# Reading a nanobody interface, round by round

The target is an orphan protein from Shewanella: MMKNDINTVLIPKLISTAHKLRLGQEADGSSDFGECIVLITTILPELQNTKAMMTLFRHMLATQERHDWLALADCLEYELPLQLQQQATDQI

The starting binder is a 116-residue nanobody: QLQLVESGGGLVQAGGSLRLSCTASGSDFRMGWFRQGPGKEREFVAVIISFLGFTYYVDSVKGRFTISRDNAKNTLYLQMNSLKSEDTAVYYCAAVRYSNLEFYYWGKGTRVTVSS

Modelled complex:
């Protein structure tokens, strides 16, 4: 998988989704979050530390279920991008 | 090459039900249902993540729609109950491949019209 797609496709989508949630656009944000779920779960099997990603992913799902939109937005904008960049870096 | 074929759309009265199907010609994809209503942007509807045992629905369809998958037939389903006029849309099956993280494998769509 090209690491560029994480930085150019997924992370911008996560951030855009978080911004919609912070603006109170719950319907649009929830729709975008569904798209994010599809993208995240596509890459999960390829990550080096899938346990850490699964823990964060389960946390995000819990925030969505209880409609804690600001907590979900924080995960999408800050916690998940950081984790993705750390894991996607196959630094020698 | 991945091909997606939707079916099952039609005209139905409010309160009625329809079952949509999407058959894929490939594997190793994450698939979901989307829709585009008249004069609206395309929106996510539902996804099933089999390896997590998880489904996710937008709030507007939660409790009324059920997504499922038959892995043997490589077919994704959307059972739509208690239909409302707001559910009128072209319904699309879409897939994302691991290699490029794009929502660009779309079917032609199947039209659902809910009359009041």
């Amino acid at each position: 998988m090209m690491k560029n797609d994480i930085n150019t496709v997924l992370i911008p989508k996560l951030i855009s989704t978080a911004h919609k949630l912070r603006l109170g656009q719950e319907a649009d944000g929830s729709s975008d979050f569904g798209e994010c779920i599809v993208l995240i779960t596509t890459i999960l099997p390829e990550l080096q530390n899938t346990k850490a990603m699964m823990t964060l992913f389960r946390h995000m799902l819990a925030t969505q279920e209880r409609h804690d939109w600001l907590a979900l937005a924080d995960c999408l904008e800050y916690e998940l991008p950081l984790q993705l960049q750390q894991q996607a870096t196959d630094q020698i | 090459q991945l091909q997606l074929v939707e079916s099952g759309g039609g005209l139905v009265q409010a309160g009625g039900s329809l079952r949509l199907s999407c058959t894929a010609s490939g594997s190793d994809f994450r698939m979901g249902w989307f829709r585009q209503g008249p004069g609206k942007e395309r929106e996510f509807v539902a996804v099933i993540i089999s390896f997590l045992g998880f489904t996710y629905y937008v709030d507007s369809v939660k409790g009324r729609f059920t997504i499922s998958r038959d892995n043997a037939k490589n077919t994704l389903y959307l059972q739509m109950n208690s239909l409302k006029s707001e559910d009128t849309a072209v319904y699309y099956c879409a897939a994302v491949r691991y290699s490029n993280l794009e929502f660009y494998y779309w079917g032609k769509g199947t039209r659902v019209t809910v009359s009041s």

Numbering runs sequentially along each chain, without an antibody scheme. Every structure and binding outcome here comes from computation rather than experiment.

The site is largely helical. The nanobody lies along target Ser30 to Glu46 and reaches across to target Met54, Phe57, Leu61 and Gln64. Each round is compared with the incumbent, the best design so far, and its substitutions carry forward only if it takes that place.

## Around target Ile37 and Thr41

Binder Tyr56 hydrogen-bonds to the backbone of target Ser30 and rests against target Phe33, Gly34, Ile37 and Gln64, while binder Arg97 grazes target Thr42. Tyr56Thr with Arg97Leu: good idea or bad?

A bad idea: predicted binding drops sharply, and no reliable pose emerges. Threonine is probably too short to replace the ring, though either substitution could contribute.

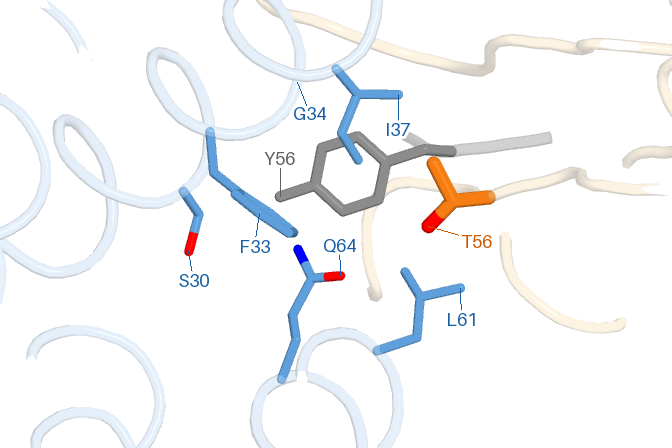
Tyr56Thr near target Ser30, Phe33 and Ile37, with the old side chain gray, the new orange and target residues blue. Here and below, any dashes link polar atoms that lie close in one sampled model; some don't hold up in repeat predictions, and the text doesn't count them.

Binder Ile49 touches target Thr41. Should you worry about Ile49Val, paired with Tyr56His beside target Ile37?

Yes, binding is predicted to worsen greatly. The nanobody cannot be placed with confidence, so histidine's smaller, more polar ring may be a poor substitute.

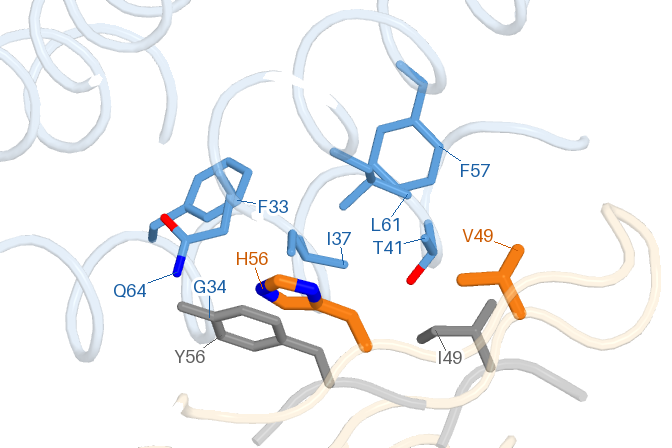
Tyr56His and Ile49Val beside target Phe33, Ile37 and Thr41.

## From target Ser30 to Glu46

Binder Arg30 hydrogen-bonds to the backbone of target Thr41, and binder Tyr98 to target Glu46; both touch target Thr42. Are Arg30Gln and Tyr98Leu expected to enhance or reduce affinity?

They are expected to enhance it, making a new incumbent. Binder Gln30 bonds to target Thr41 and meets target Val38 and Thr42, while binder Leu98 contacts target Met2, Ile43 and Glu46. Added nonpolar packing from either may explain the gain.

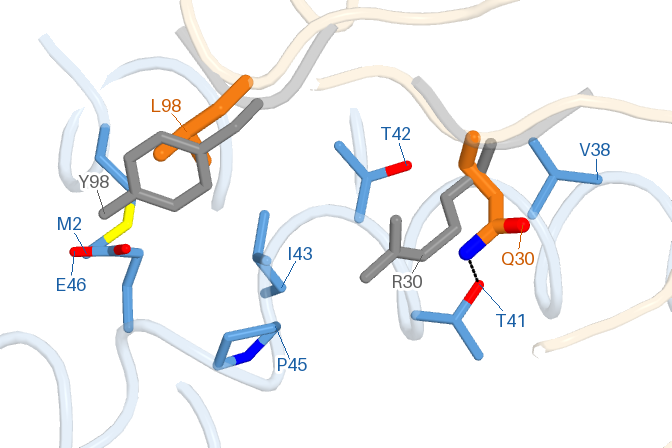
Tyr98Leu and Arg30Gln among target Met2, Thr41, Ile43 and Glu46.

Binder Phe51 leans on target Leu44 and Pro45, and binder Tyr56 still covers target Gly34 and Ile37. Is Phe51Ile with Tyr56Asn a good move?

No, modelled binding falls steeply, leaving no trustworthy pose. Removing both rings probably sacrifices too much packing.

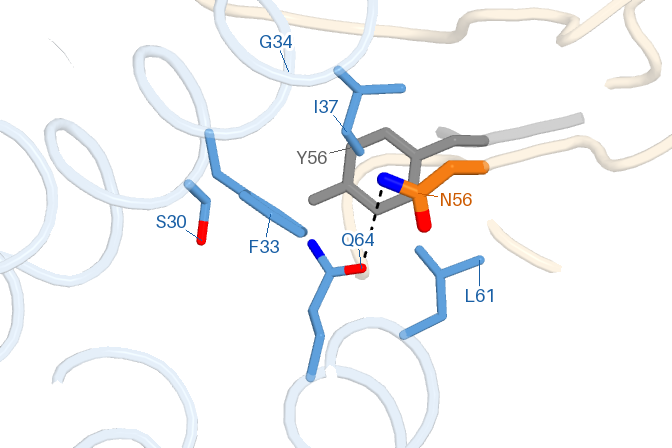
Tyr56Asn near target Gly34, Ile37 and Gln64.

Binder Ile49 meets target Thr41, binder Val96 target Val38 and Leu39, and binder Leu98 target Met2, Ile43 and Glu46. Binder Ser99 brushes target Asp5. Might Ile49Val, Val96Gln, Leu98Tyr and Ser99Gly wreck binding?

No, they are predicted to enhance it, and all four carry forward. Binder Val49 keeps target Thr41, while binder Gln96 hydrogen-bonds to target Thr42, binder Tyr98 lies against it, and binder Gly99 bonds to it backbone to backbone. This convergence may help, but no single substitution can claim the credit.

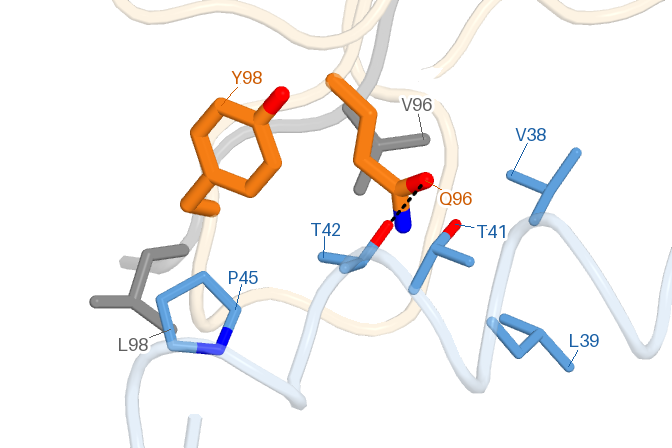
Leu98Tyr and Val96Gln around target Val38, Thr42 and Pro45, with the old binder laid onto the new pose.

## Between the target's helices

Binder Phe54 contacts target Ile37, Phe57 and Leu61, and binder Tyr98 target Thr42 and Pro45. Binder Phe29 and Thr55 have no lasting contacts. Should Phe29Tyr, Phe54Ser, Thr55Ser and Tyr98Leu raise or lower affinity?

Neither is expected, so the incumbent stays. Binder Ser54 only skims target Leu61, and binder Leu98 retains target Thr42. Binder Val47 and Val49 now reach target Ile37, perhaps compensating for the missing phenylalanine.

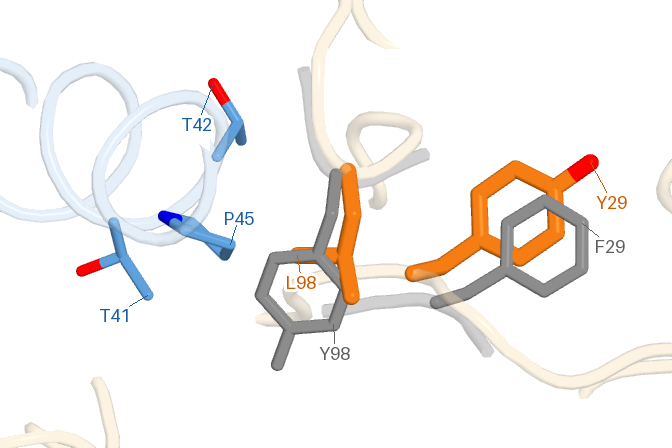
Tyr98Leu and Phe29Tyr, shown with target Thr41, Thr42 and Pro45.

Binder Phe51 sits on target Leu44 and Pro45, and binder Leu52 on target Met54. Phe51Pro with Leu52Phe: good idea or bad?

Bad; predicted binding drops. Binder Phe52 spans target Leu44, Thr50 and Met54, but binder Pro51 makes no stable contact. Proline may also constrain the loop unfavorably.

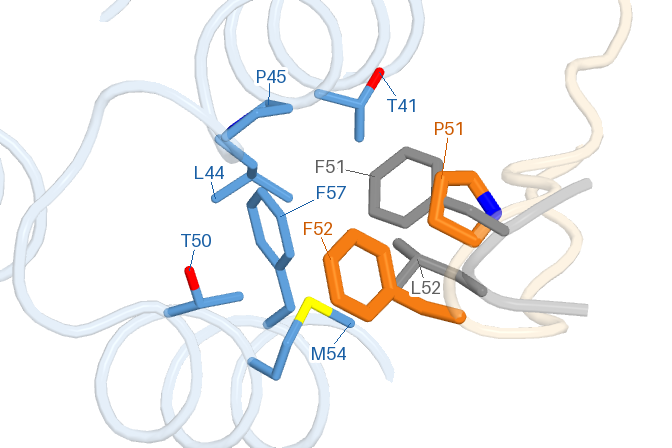
Leu52Phe and Phe51Pro near target Leu44, Pro45 and Met54.

Binder Gln30 and Gln96 both hydrogen-bond to target Thr42, while binder Phe51 and Phe54 cover target Leu44 and Leu61, respectively. Are Gln30Asn, Phe51Ala, Phe54Glu and Gln96Thr cause for concern?

Yes, binding is predicted to worsen. Binder Asn30 keeps its hydrogen bonds and binder Glu54 forms a salt bridge with target Arg58, but the pose shifts and binder Phe44 loses its backbone bond to target Ser31. The charge pair apparently cannot offset the disruption.

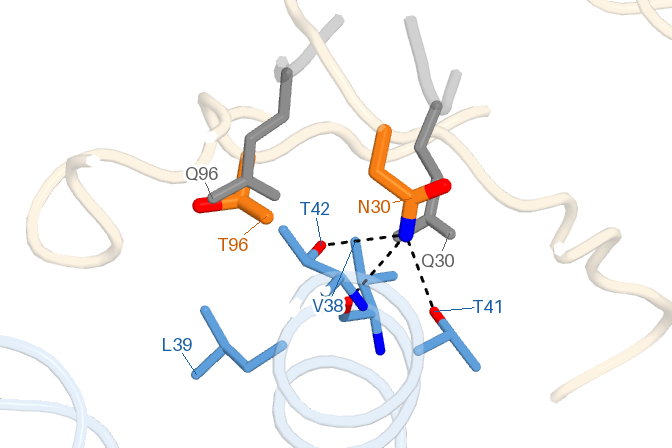
Gln30Asn and Gln96Thr beside target Val38, Thr41 and Thr42.

With binder Phe51 against target Leu44 and binder Tyr56 against target Phe33 and Ile37, which way should Phe51Ile and Tyr56Arg move affinity?

A large reduction is expected, with no dependable pose. Flexible, charged arginine plausibly suits this largely nonpolar patch poorly.

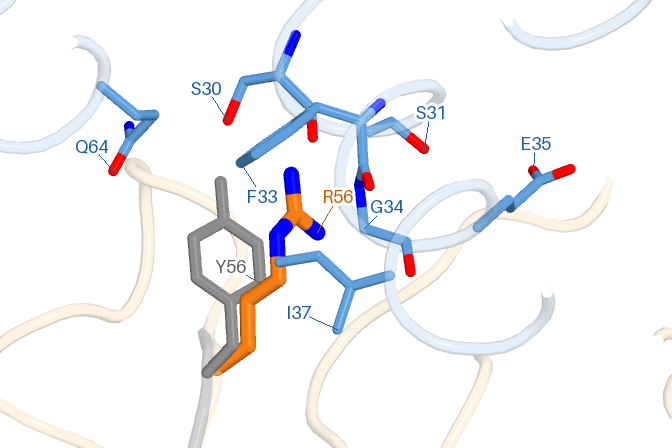
Tyr56Arg near target Phe33, Gly34 and Ile37, with the variant laid onto the earlier design's pose.

Binder Tyr56 also touches target Gly34 and Gln64, and binder Tyr98 target Thr42 and Pro45. Are Tyr56Val and Tyr98His a good idea?

No, computed binding falls a long way. Binder Val56 reaches only target Ile37 and Leu61, and binder His98 scarcely meets target Thr41 and Thr42. Valine is nonpolar, but probably lacks the breadth to cover target Gly34.

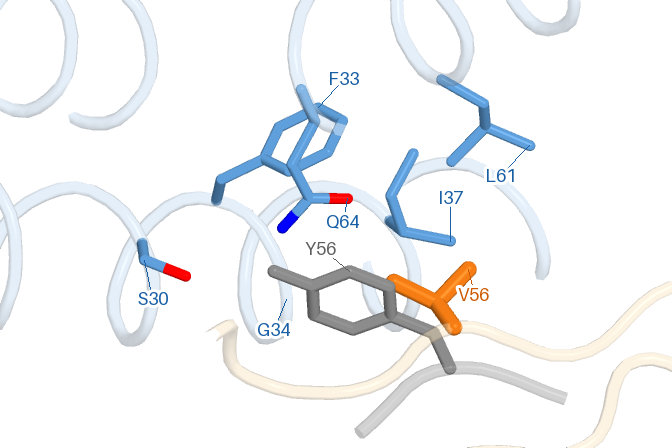
Tyr56Val among target Gly34, Ile37 and Leu61.

## Around target Val38, Leu39 and Thr42

Binder Gln96 hydrogen-bonds to target Thr42, while binder Tyr104 has no consistent contact. Should you worry about Gln96Val with Tyr104Lys?

No, predicted binding improves greatly, and this becomes the incumbent. Binder Val96 nestles against target Val38, Leu39 and Thr42, and binder Tyr56 regains the Ser30 backbone bond it lost in the fifth round. Nonpolar packing is the likely benefit, although binder Lys104, without steady contacts, could help indirectly.

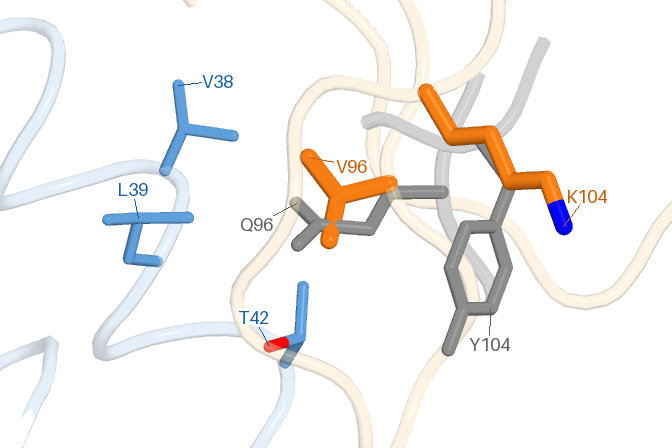
Gln96Val and Tyr104Lys, shown with target Val38, Leu39 and Thr42.

Binder Gly99 bonds to the backbone of target Thr42, and binder Phe103 lies over target Glu35, Val38 and Leu39. Are Gly99Phe and Phe103Tyr likely to enhance or reduce affinity?

They are expected to reduce it sharply. Binder Phe99 keeps the bond and adds target Pro45 and Glu46, while binder Tyr103 bonds to the backbone of target Glu35. Some packing disappears elsewhere, but the local contacts do not explain the fall.

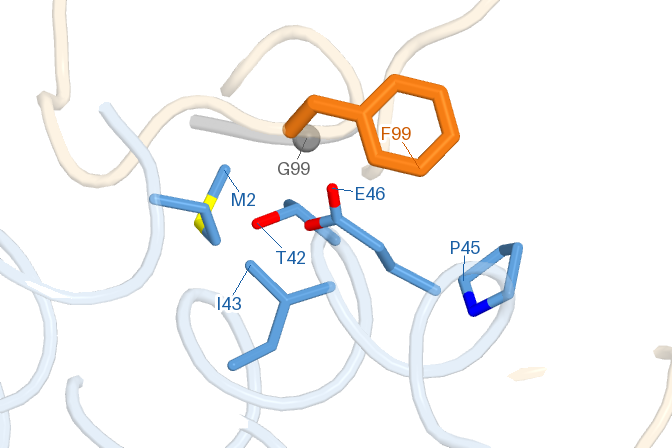
Gly99Phe beside target Thr42, Pro45 and Glu46.

Binder Gln30 touches target Val38 and Thr41, and binder Val96 target Val38, Leu39 and Thr42. Gln30Asp with Val96Gln: good move or bad?

Bad; modelled binding drops steeply. Binder Asp30 hydrogen-bonds to target Thr41, and binder Gln96 touches only target Thr42. Lost nonpolar packing probably matters, suggesting that the fifth round improved despite its Gln96.

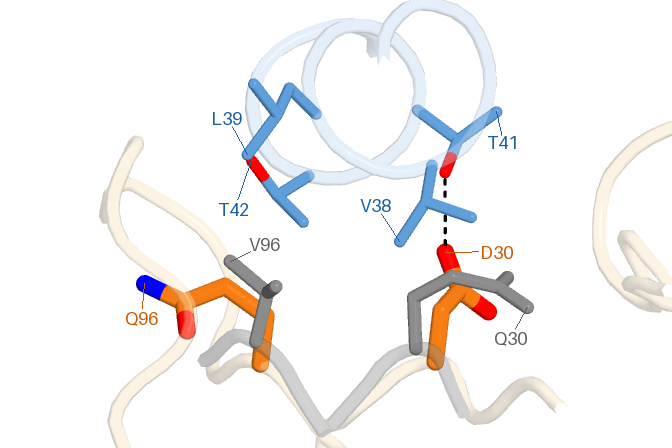
Val96Gln and Gln30Asp near target Val38, Leu39 and Thr41.

Binder Phe51 now meets target Thr41, binder Arg97 grazes target Thr42, binder Gly99 bonds to it, and binder Phe103 covers target Val38. Might Phe51Leu, Arg97Tyr, Gly99Gln and Phe103Tyr spoil binding?

Yes, it is predicted to worsen greatly. Binder Leu51, Tyr97 and Gln99 make little or no contact, and binder positions 99 and 100 lose their backbone bonds to target Thr42. That loss may be costly, as may the recurring Tyr103 hydroxyl.

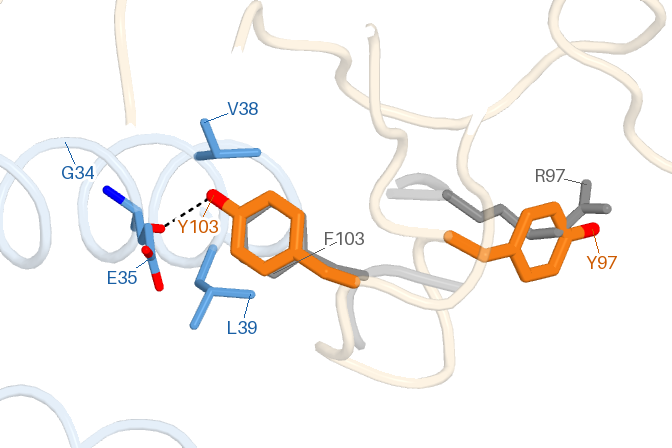
Phe103Tyr and Arg97Tyr, shown with target Glu35, Val38 and Leu39.

Binder Leu52 and Phe54 share target Phe57, while binder Tyr98 and Gly99 engage target Thr42. Should Leu52Phe, Phe54Arg, Tyr98Thr and Gly99Arg raise or lower affinity?

It is expected to be far lower. The pose shifts, binder Phe52 meets only target Thr50, and both arginines make just glancing contact. Charge at binder position 54 may unsettle the nonpolar patch, since the Glu54 variant shifted too.

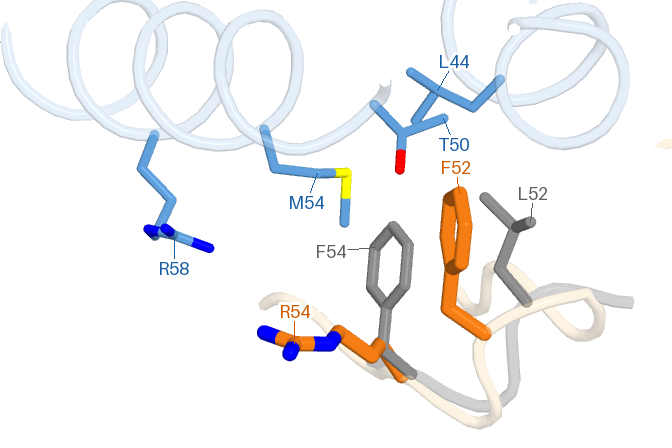
Leu52Phe and Phe54Arg near target Thr50, Met54 and Arg58, with the old binder laid onto the new pose.

Binder Gly99 and Asn100 both hydrogen-bond to target Thr42 through their backbones. Gly99Arg with Asn100His: good idea or bad?

Neither, really: predicted binding holds steady, and the incumbent stays. Both bonds survive, and binder Arg99 adds a salt bridge to target Glu46. Backbone placement may matter more here than having glycine.

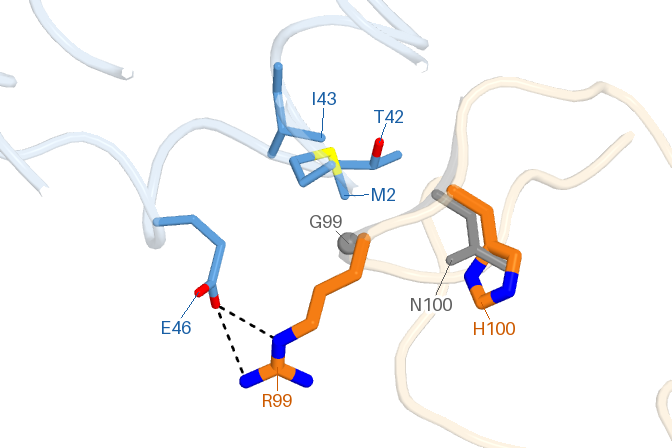
Gly99Arg and Asn100His beside target Thr42, Ile43 and Glu46.

## The whole interface

The best design comes from the eleventh round and is predicted to bind far better than the start. It carries Arg30Gln, Ile49Val, Ser99Gly and Tyr104Lys: QLQLVESGGGLVQAGGSLRLSCTASGSDFQMGWFRQGPGKEREFVAVIVSFLGFTYYVDSVKGRFTISRDNAKNTLYLQMNSLKSEDTAVYYCAAVRYGNLEFKYWGKGTRVTVSS

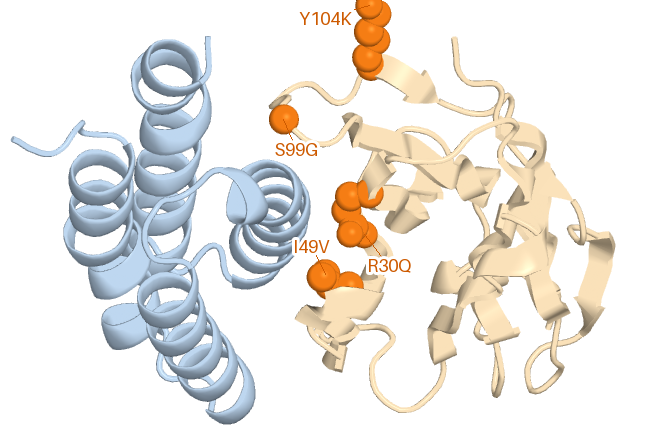
The final complex, with the target pale blue, the binder pale orange and side chains that differ from the start as orange spheres.

The predictions favor broad nonpolar coverage: binder Tyr56 over target Phe33, Gly34 and Ile37, binder Val96 and Phe103 on target Val38 and Leu39, and hydrophobic side chains at binder positions 51 and 52. They also favor a neutral glutamine at binder position 30, with backbone hydrogen bonds from binder Phe44 to target Ser31 and from binder positions 99 and 100 to target Thr42. Binder position 98 accepts tyrosine or leucine.

On the binder, they argue against replacing Tyr56 or Phe51, putting a charge at 54, making 96 polar or adding a hydroxyl at 103. Every round combines substitutions, so each of these preferences remains an inference.